A binder at this site had to replace water on a mixed surface of strands and loops, where charged side chains, amides and backbone groups lay among hydrophobic residues. The target was a bacterial protein annotated as containing a Phage-Barnase-EndoU-ColicinE5/D-RelE like nuclease 3 domain, and the binder was an antibody Fv. However plausible, the structures and binding effects described here were computed, not measured.

Target sequence: MHESVLSRNGVPIRLTDERWAHITEEHCELAGMRLEALETVSNPSRILAGGDGELLAVREISANKHLVVVYREFENDGFIITAFLTSKTKSLNGRTQLWPS

Starting design: VH: EVQLQESGPSLVKPSQTLSLTCSVTGDSVTNILVSWIRKFPGNKLEYMGYIGYKGRINYHPSLKSRISITRDTSKNQYYLQLNSVTTEDTATYYCASLQDGVWGAGTTVTVSS VL: DIVLTQSPATLSVTPGDSVSLSCRASQSVSFNLHWYQQKSHESPRLLIKYASTLVSGIPSRFSGSGSGTDFTLSINSVETEDFGMYFCQQQYNTPFTFGGGTKLEIK

Modelled complex:
Amino acid sequence: MHESVLSRNGVPIRLTDERWAHITEEHCELAGMRLEALETVSNPSRILAGGDGELLAVREISANKHLVVVYREFENDGFIITAFLTSKTKSLNGRTQLWPS
Amino acid sequence: EVQLQESGPSLVKPSQTLSLTCSVTGDSVTNILVSWIRKFPGNKLEYMGYIGYKGRINYHPSLKSRISITRDTSKNQYYLQLNSVTTEDTATYYCASLQDGVWGAGTTVTVSS
Amino acid sequence: DIVLTQSPATLSVTPGDSVSLSCRASQSVSFNLHWYQQKSHESPRLLIKYASTLVSGIPSRFSGSGSGTDFTLSINSVETEDFGMYFCQQQYNTPFTFGGGTKLEIK
């Protein structure tokens, strides 16, 4: 089973149950935050470039705590790769900002 | 704060092309996914299509053969063209950022001989 | 196309009453269901996004619930400014679709 949200560019981005289970196994602090992860893809504060064509959707969910969702976007579909919470924005701020331009 | 405003003719004759403009203030058209939506007499709302900030286009399948959505980044505007209109195209037309929940004021277009 | 069916079509109430408006989808839209208010001669105003998330600036008397196919917009203690049309809208699949609306009117 999977859910899909539209990216800021209007591309459907998938998140399967299996992928979410994997993400929460690696990042247990994300347990119960599946909606927040999907919403971050569609309603981020910014989108940053990843190293190999990935996109990083970033949103502050509480004071000094940022949800980062890593996804891929192809012409007509895409998928979430991973997600994590961070309070350390220095490495994020060094990345190329793709949106807003 | 993003603001959207539609403009264009209020009366169009059947078989002509309806052309509308959506002017954007408070943000760049390169940062917004804009949809065109219309409201028919009787309060039925219909999504018509969108253009994404990278230029990705989606059209409602029923309109695909006669709709065109474009933008001009230098004027910060979006455009709707709807070809070969009939009286069934009479509606109030909106541009909107559905992801942000921001709508223009709407412009009423009547298609009549 | 995903059909959204709203009920009731009209709801007549006295200010101070609490009400619930229903939206039912013809297939699952997960949580990608949004609620709009539209008053006479105004553009739609987003109230609730993703079934239950209250939009900033919207009074807390508005709330949303549901997922999948069955959704509810609740207004606790209706105020005179709340009368108007209410639409649900899905952004799960294109074409995006709207419900037929519920008119909230004074009794």
């Amino acid at each position: 089973m999977h859910e899909s949200v539209l990216s800021r560019n209007g591309v459907p981005i998938r998140l399967t149950d299996e992928r979410w289970a994997h993400i929460t196994e690696e990042h247990c602090e994300l347990a119960g935050m599946r909606l927040e992860a999907l919403e971050t893809v569609s309603n981020p504060s910014r989108i940053l470039a990843g190293g190999d064509g990935e996109l990083l959707a970033v949103r502050e969910i509480s004071a000094n705590k940022h949800l980062v969702v890593v996804y891929r976007e192809f012409e007509n579909d895409g998928f979430i790769i991973t997600a994590f919470l961070t309070s350390k924005t220095k490495s994020l701020n060094g990345r190329t900002q793709l949106w807003p331009s | 704060e993003v603001q959207l405003q539609e403009s264009g003719p209020s009366l169009v004759k059947p078989s002509q092309t309806l052309s509308l403009t959506c002017s954007v203030t408070g943000d760049s058209v390169t940062n917004i996914l804009v949809s065109w939506i219309r409201k028919f007499p009787g309060n039925k709302l219909e999504y018509m299509g969108y253009i994404g900030y990278k230029g990705r286009i989606n059209y409602h399948p029923s309109l695909k053969s006669r709709i065109s959505i474009t933008r001009d980044t230098s004027k910060n505007q979006y455009y709707l063209q709807l070809n070969s209109v009939t009286t069934e195209d009479t509606a109030t037309y909106y541009c909107a950022s559905l992801q942000d929940g921001v709508w223009g004021a709407g412009t009423t277009v009547t298609v009549s001989s | 196309d995903i059909v959204l069916t709203q009920s009731p079509a009209t709801l007549s109430v006295t200010p101070g009453d609490s009400v619930s408006l229903s939206c039912r989808a013809s297939q699952s839209v997960s949580f990608n269901l949004h609620w709009y208010q539209q008053k006479s001669h105004e553009s739609p105003r987003l109230l609730i996004k993703y079934a239950s998330t209250l939009v900033s600036g919207i009074p807390s008397r508005f709330s949303g619930s549901g997922s999948g196919t069955d959704f509810t917009l609740s207004i606790n203690s209706v105020e005179t400014e709340d009368f108007g049309m209410y639409f649900c809208q899905q952004q799960y699949n294109t074409p995006f679709t709207f419900g037929g609306g519920t008119k909230l009117e004074i009794k």

The prefixes H: and L: mark the antibody's heavy and light chains, each numbered sequentially, and unprefixed residues belong to the target. Each round made one edit to the reference, the best design up to that point, and was compared with it.

Round 1 changed H:Lys54 to Thr in CDR-H2, and the bottom line was greatly improved predicted binding. Lysine had rested against Asn9 and hydrogen-bonded to it through the antibody backbone. Threonine kept these contacts and added a side-chain hydrogen bond, while neighbouring H:Tyr53 gained contact with Ile47. A short hydroxyl-bearing residue probably suited the nearby amide better than a long, flexible cation. This variant became the reference.

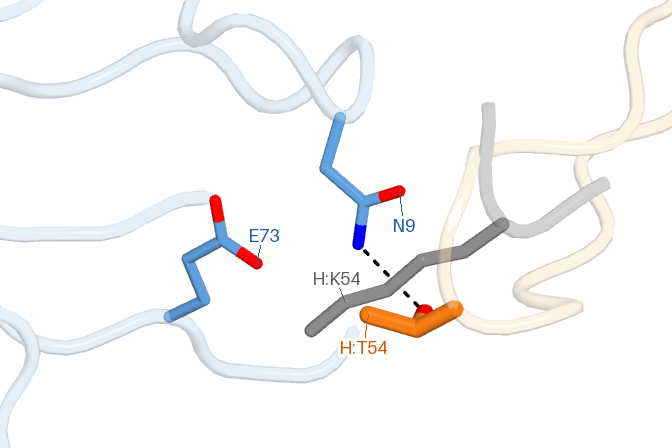
H:Lys54 to Thr near Asn9 and Glu73, with the old side chain gray, the new one orange and target residues blue. These views use one predicted model apiece and draw its polar contacts as dashes; a bond that most other predictions lack is treated as absent in the text.

In round 2, L:Phe31 to Tyr in CDR-L1 seemed to help modelled binding. Phenylalanine had lain against Glu3, whereas tyrosine lay against Met1 and His2 and hydrogen-bonded to the Met1 backbone. L:Tyr92 also gained a hydrogen bond to Glu3. The added hydroxyl may have given the ring a polar foothold at the target's N-terminus. The edit was carried forward.

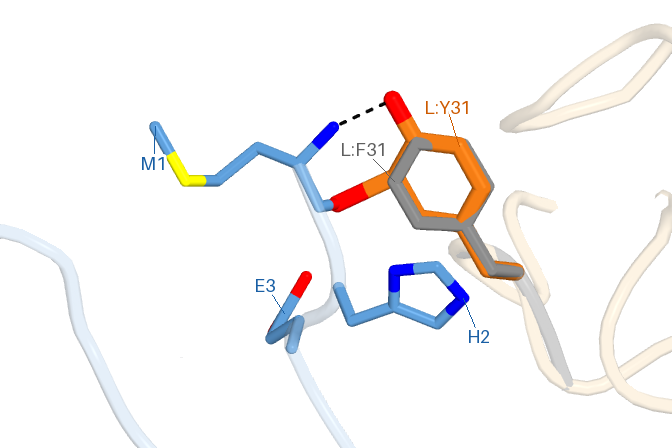
L:Phe31 to Tyr beside Met1, His2 and Glu3.

Round 3 reverted H:Thr54 to Lys, which was predicted to be strongly detrimental to binding. Lysine formed a salt bridge with Glu73 but gave up the side-chain hydrogen bond to Asn9, and H:Tyr53 lost contact with Ile47 and Leu98. The charge pair apparently could not compensate for a poorer fit around Asn9. Threonine stayed.

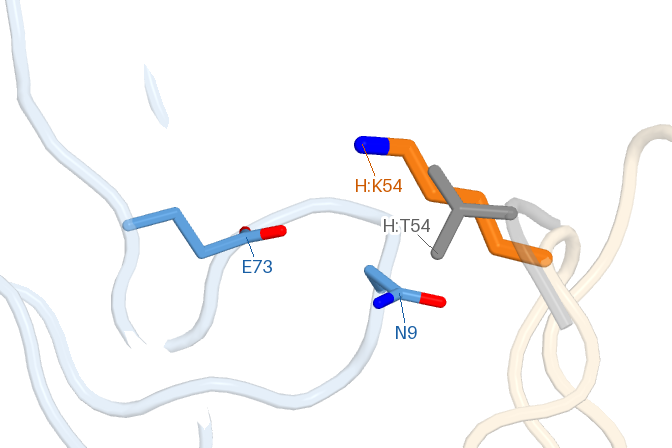
H:Thr54 to Lys with Asn9 and Glu73.

Binding-wise, the L:Asn32 to Ser variant of round 4 was predicted to be improved. This CDR-L1 asparagine had only grazed Ser4, Val5 and Leu6, but serine hydrogen-bonded to the Ser4 backbone. L:Ser30 shifted from Glu3 to Met1 and His2, L:Tyr31 stopped resting on Met1, and L:Phe96 reached Pro12. The smaller side chain plausibly fitted closer to the target strand. The edit joined the reference.

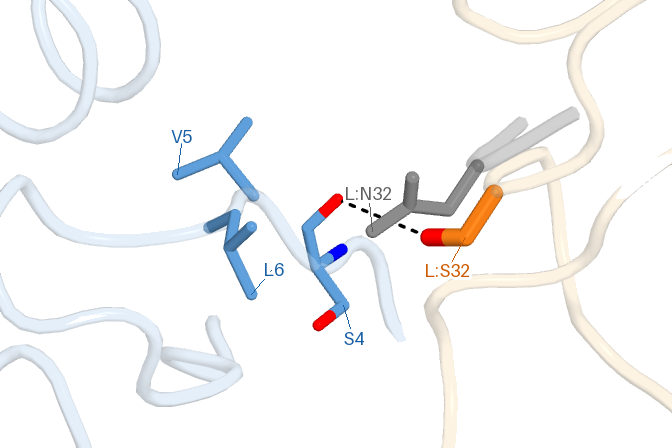
L:Asn32 to Ser alongside Ser4, Val5 and Leu6.

For round 5, H:Tyr50 to Gly in CDR-H2, the calculated result was poorer binding. Tyrosine had covered Asn9 and Gly10 and hydrogen-bonded to their backbone, whereas glycine made no lasting contact. The salt bridge between H:Asp100 and Arg8 also disappeared. Removing the whole side chain may have left a gap or loosened the antibody locally, and the edit was dropped.

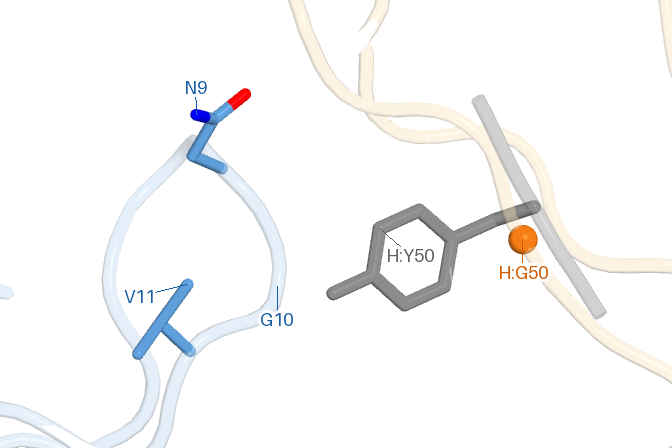
H:Tyr50 to Gly near Asn9, Gly10 and Val11.

Round 6, H:Gly52 to Asn in CDR-H2, appeared to hurt predicted binding severely. Glycine had scarcely met Asn9, while asparagine pressed against it and hydrogen-bonded to its backbone and side chain. However, H:Thr54 no longer nestled against Asn9, and H:Tyr53 lost Ile47 and Leu98. The added bulk probably displaced better-placed neighbours, so glycine was retained.

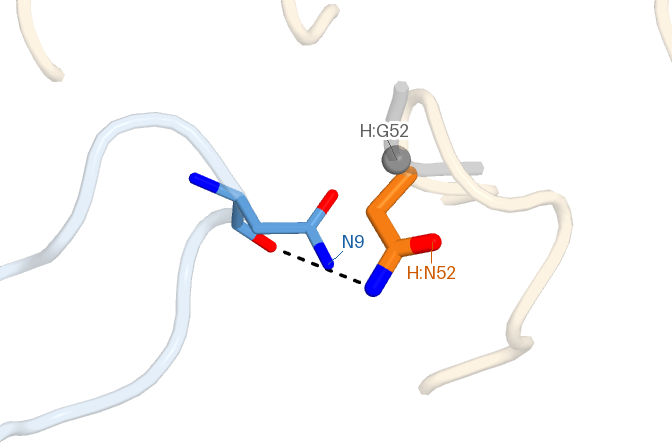
H:Gly52 to Asn next to Asn9.

In round 7, H:Tyr53 to Gly was computed to be detrimental to binding. This CDR-H2 ring had contacted Arg8, Asn9, Ile47, Leu98 and Trp99. Glycine offered only backbone hydrogen bonds to Arg8 and Asn9, and H:Thr30 and H:Asn31 lost contacts with the target's C-terminal tail. The ring likely buried nonpolar surface that backbone bonding could not make up for. The reference stood.

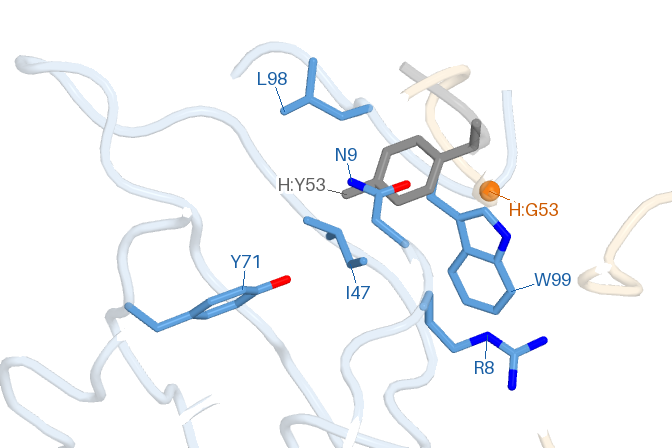
H:Tyr53 to Gly among Arg8, Asn9, Ile47, Tyr71, Leu98 and Trp99.

The H:Thr54 to Glu variant of round 8 was impaired in predicted binding. Glutamate still hydrogen-bonded to Asn9, but lacked threonine's close fit and backbone hydrogen bond, and it brought a negative charge near Glu73. Repulsion may have contributed, although the lysine results suggested that long side chains of either charge suited this position poorly. The edit was discarded.

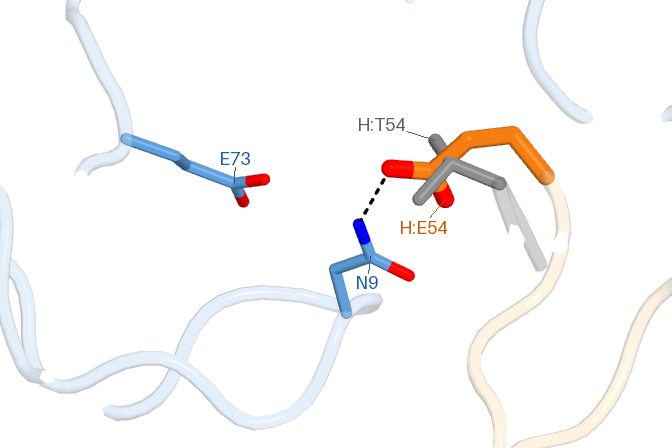
H:Thr54 to Glu with Asn9 and Glu73.

Round 9 changed H:Asp100 to Glu in CDR-H3 and left expected binding essentially unaffected. Both acids formed a salt bridge with Arg8, whose flexible side chain presumably accommodated the extra methylene. New contacts from H:Asn31 to Arg8 and from H:Leu98 to Leu6 brought no evident benefit, and aspartate remained.

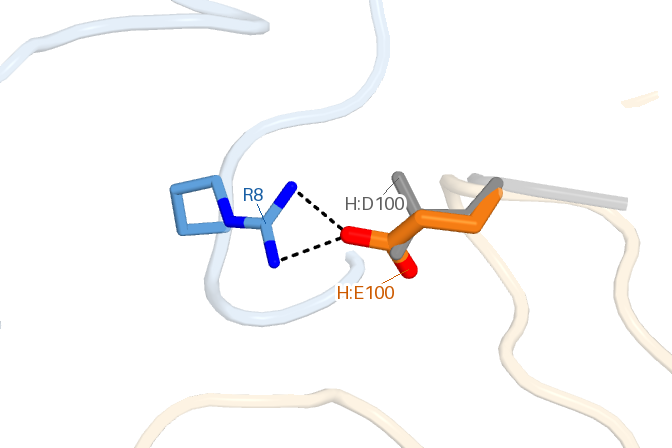
H:Asp100 to Glu facing Arg8.

In round 10, H:Asn31 to Asp in CDR-H1 seemed not to matter for modelled binding. Aspartate preserved the backbone hydrogen bond to Trp99 and the contact with Pro100, and added hydrogen bonds to Ser101. Such bonds at a chain end may have been worth little more than bonds to water. The edit was not adopted.

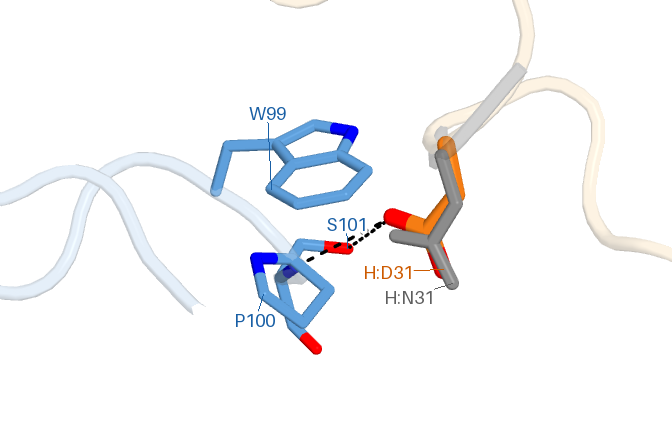
H:Asn31 to Asp beside Trp99, Pro100 and Ser101.

Round 11, L:Tyr92 to Leu in CDR-L3, was predicted to be highly detrimental to binding. Tyrosine had lain against Ser4 and Arg14, hydrogen-bonding to His2 through its side chain and to Arg14 through its backbone. Leucine merely touched Ser4 and Val5. This polar patch seemed to need the ring's reach and hydroxyl, which an aliphatic residue could not supply. Tyrosine was kept.

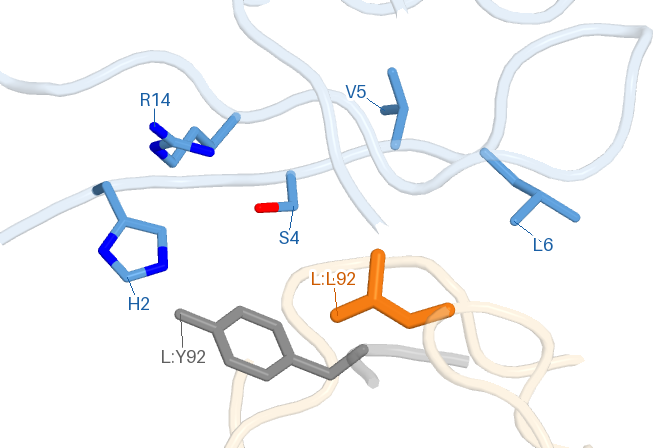
L:Tyr92 to Leu among His2, Ser4, Val5, Leu6 and Arg14.

With H:Gln99 to Tyr in CDR-H3, the round 12 variant was impaired in computed binding. Glutamine had hydrogen-bonded to the backbone of Leu6 and Ser7 and touched Leu6 and Arg8. Tyrosine extended the bonding to Arg8 and also reached Ser42, but H:Asp100 lost its salt bridge and L:Ser30 lost Met1 and His2. The bulky ring may have shifted the interface, though the contacts alone did not settle the cause. The reference was unchanged.

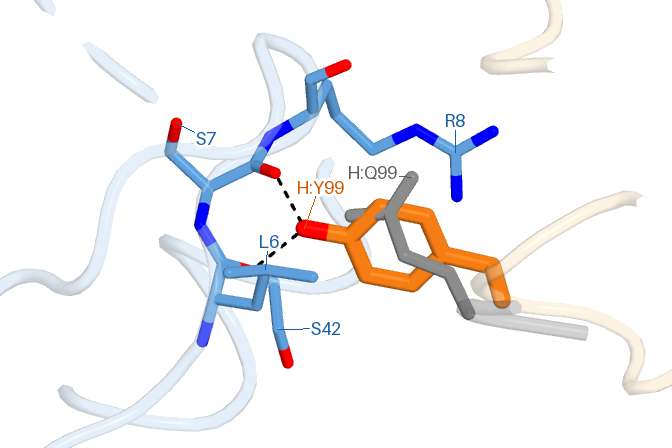
H:Gln99 to Tyr near Leu6, Ser7, Arg8 and Ser42.

Round 13 changed L:Asn93 to Glu in CDR-L3, with predicted binding about the same. Asparagine had hydrogen-bonded to Arg14, whereas glutamate only brushed Pro12 and Arg14 and formed no salt bridge despite the opposite charge. The original bond was probably a minor contributor. Asparagine stayed.

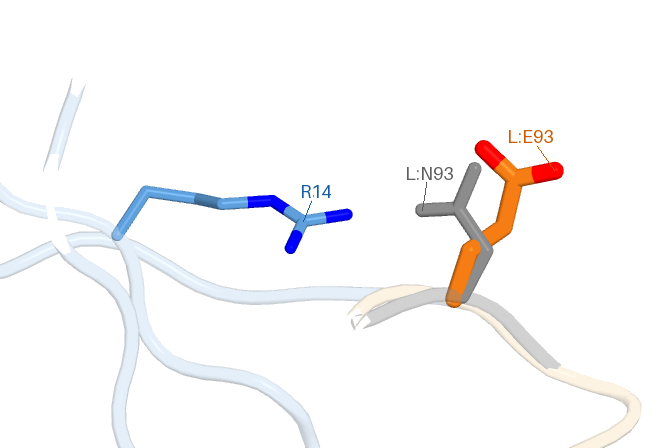
L:Asn93 to Glu next to Arg14.

In round 14, H:Tyr50 to Val seemed to make little difference to predicted binding. Valine only skimmed Gly10, and tyrosine's hydrogen bonds to Asn9 and Gly10 vanished, as did the H:Asp100 salt bridge. New polar contacts to Glu75 and Asn76 may have compensated. Because glycine had lost the same bonds and fared worse, valine may also have supplied useful bulk or rigidity. The edit was not kept.

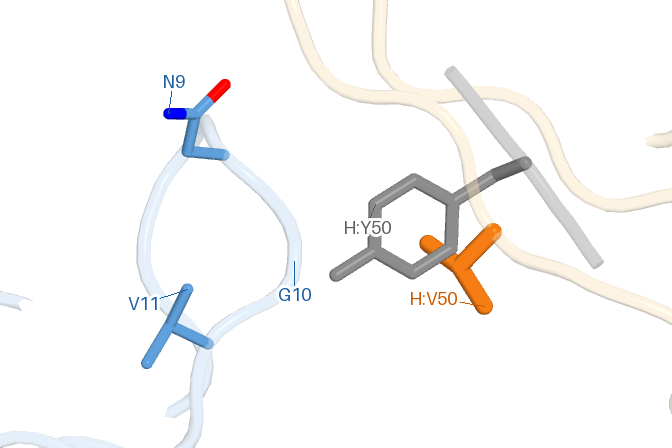
H:Tyr50 to Val near Asn9, Gly10 and Val11.

In round 15, H:Ile32 to Phe in CDR-H1 was predicted to be neutral for binding. Isoleucine had made only glancing contact with Arg8, and phenylalanine had no persistent target partner, suggesting a peripheral position. The reference was retained.

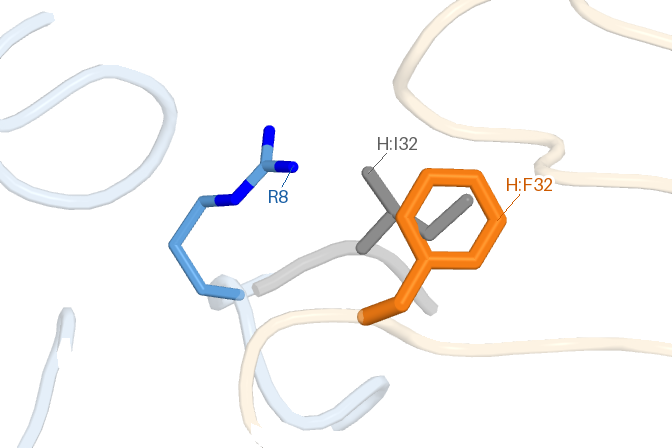
H:Ile32 to Phe near Arg8.

The best design overall came from round 4 and carried H:Lys54 to Thr, L:Phe31 to Tyr and L:Asn32 to Ser. It was predicted to bind far better than the starting design, with a confidently modelled interface.

Final design: VH: EVQLQESGPSLVKPSQTLSLTCSVTGDSVTNILVSWIRKFPGNKLEYMGYIGYTGRINYHPSLKSRISITRDTSKNQYYLQLNSVTTEDTATYYCASLQDGVWGAGTTVTVSS VL: DIVLTQSPATLSVTPGDSVSLSCRASQSVSYSLHWYQQKSHESPRLLIKYASTLVSGIPSRFSGSGSGTDFTLSINSVETEDFGMYFCQQQYNTPFTFGGGTKLEIK

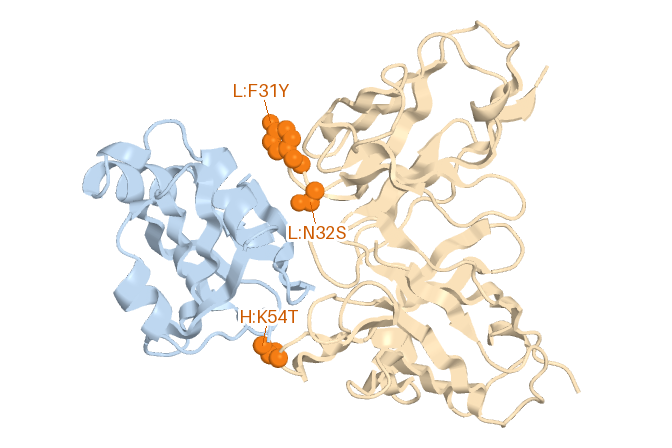
The whole final complex, with the target pale blue, the binder pale orange and side chains that differ from the start shown as orange spheres.

The predictions favored a close fit around Asn9: a short hydroxyl-bearing residue at H:Thr54, no side chain at H:Gly52, and an aromatic ring at H:Tyr53 reaching Ile47, Leu98 and Trp99. Along the target's N-terminal segment, they favored the polar ring of L:Tyr92, a small backbone-bonding residue at L:Ser32, and the slender amide of H:Gln99. L:Tyr31 was preferred to phenylalanine, although its contacts did not persist in the final model. Either acid served opposite Arg8, H:Tyr50 tolerated valine, and H:Asn31, H:Ile32 and L:Asn93 accepted the substitutions tried.

The predictions disfavored long charged residues in place of H:Thr54, added bulk at H:Gly52 or H:Gln99, glycine in place of H:Tyr50 or H:Tyr53, and leucine in place of L:Tyr92. New hydrogen bonds or salt bridges did not by themselves improve predicted binding, particularly when neighbouring residues lost their fit.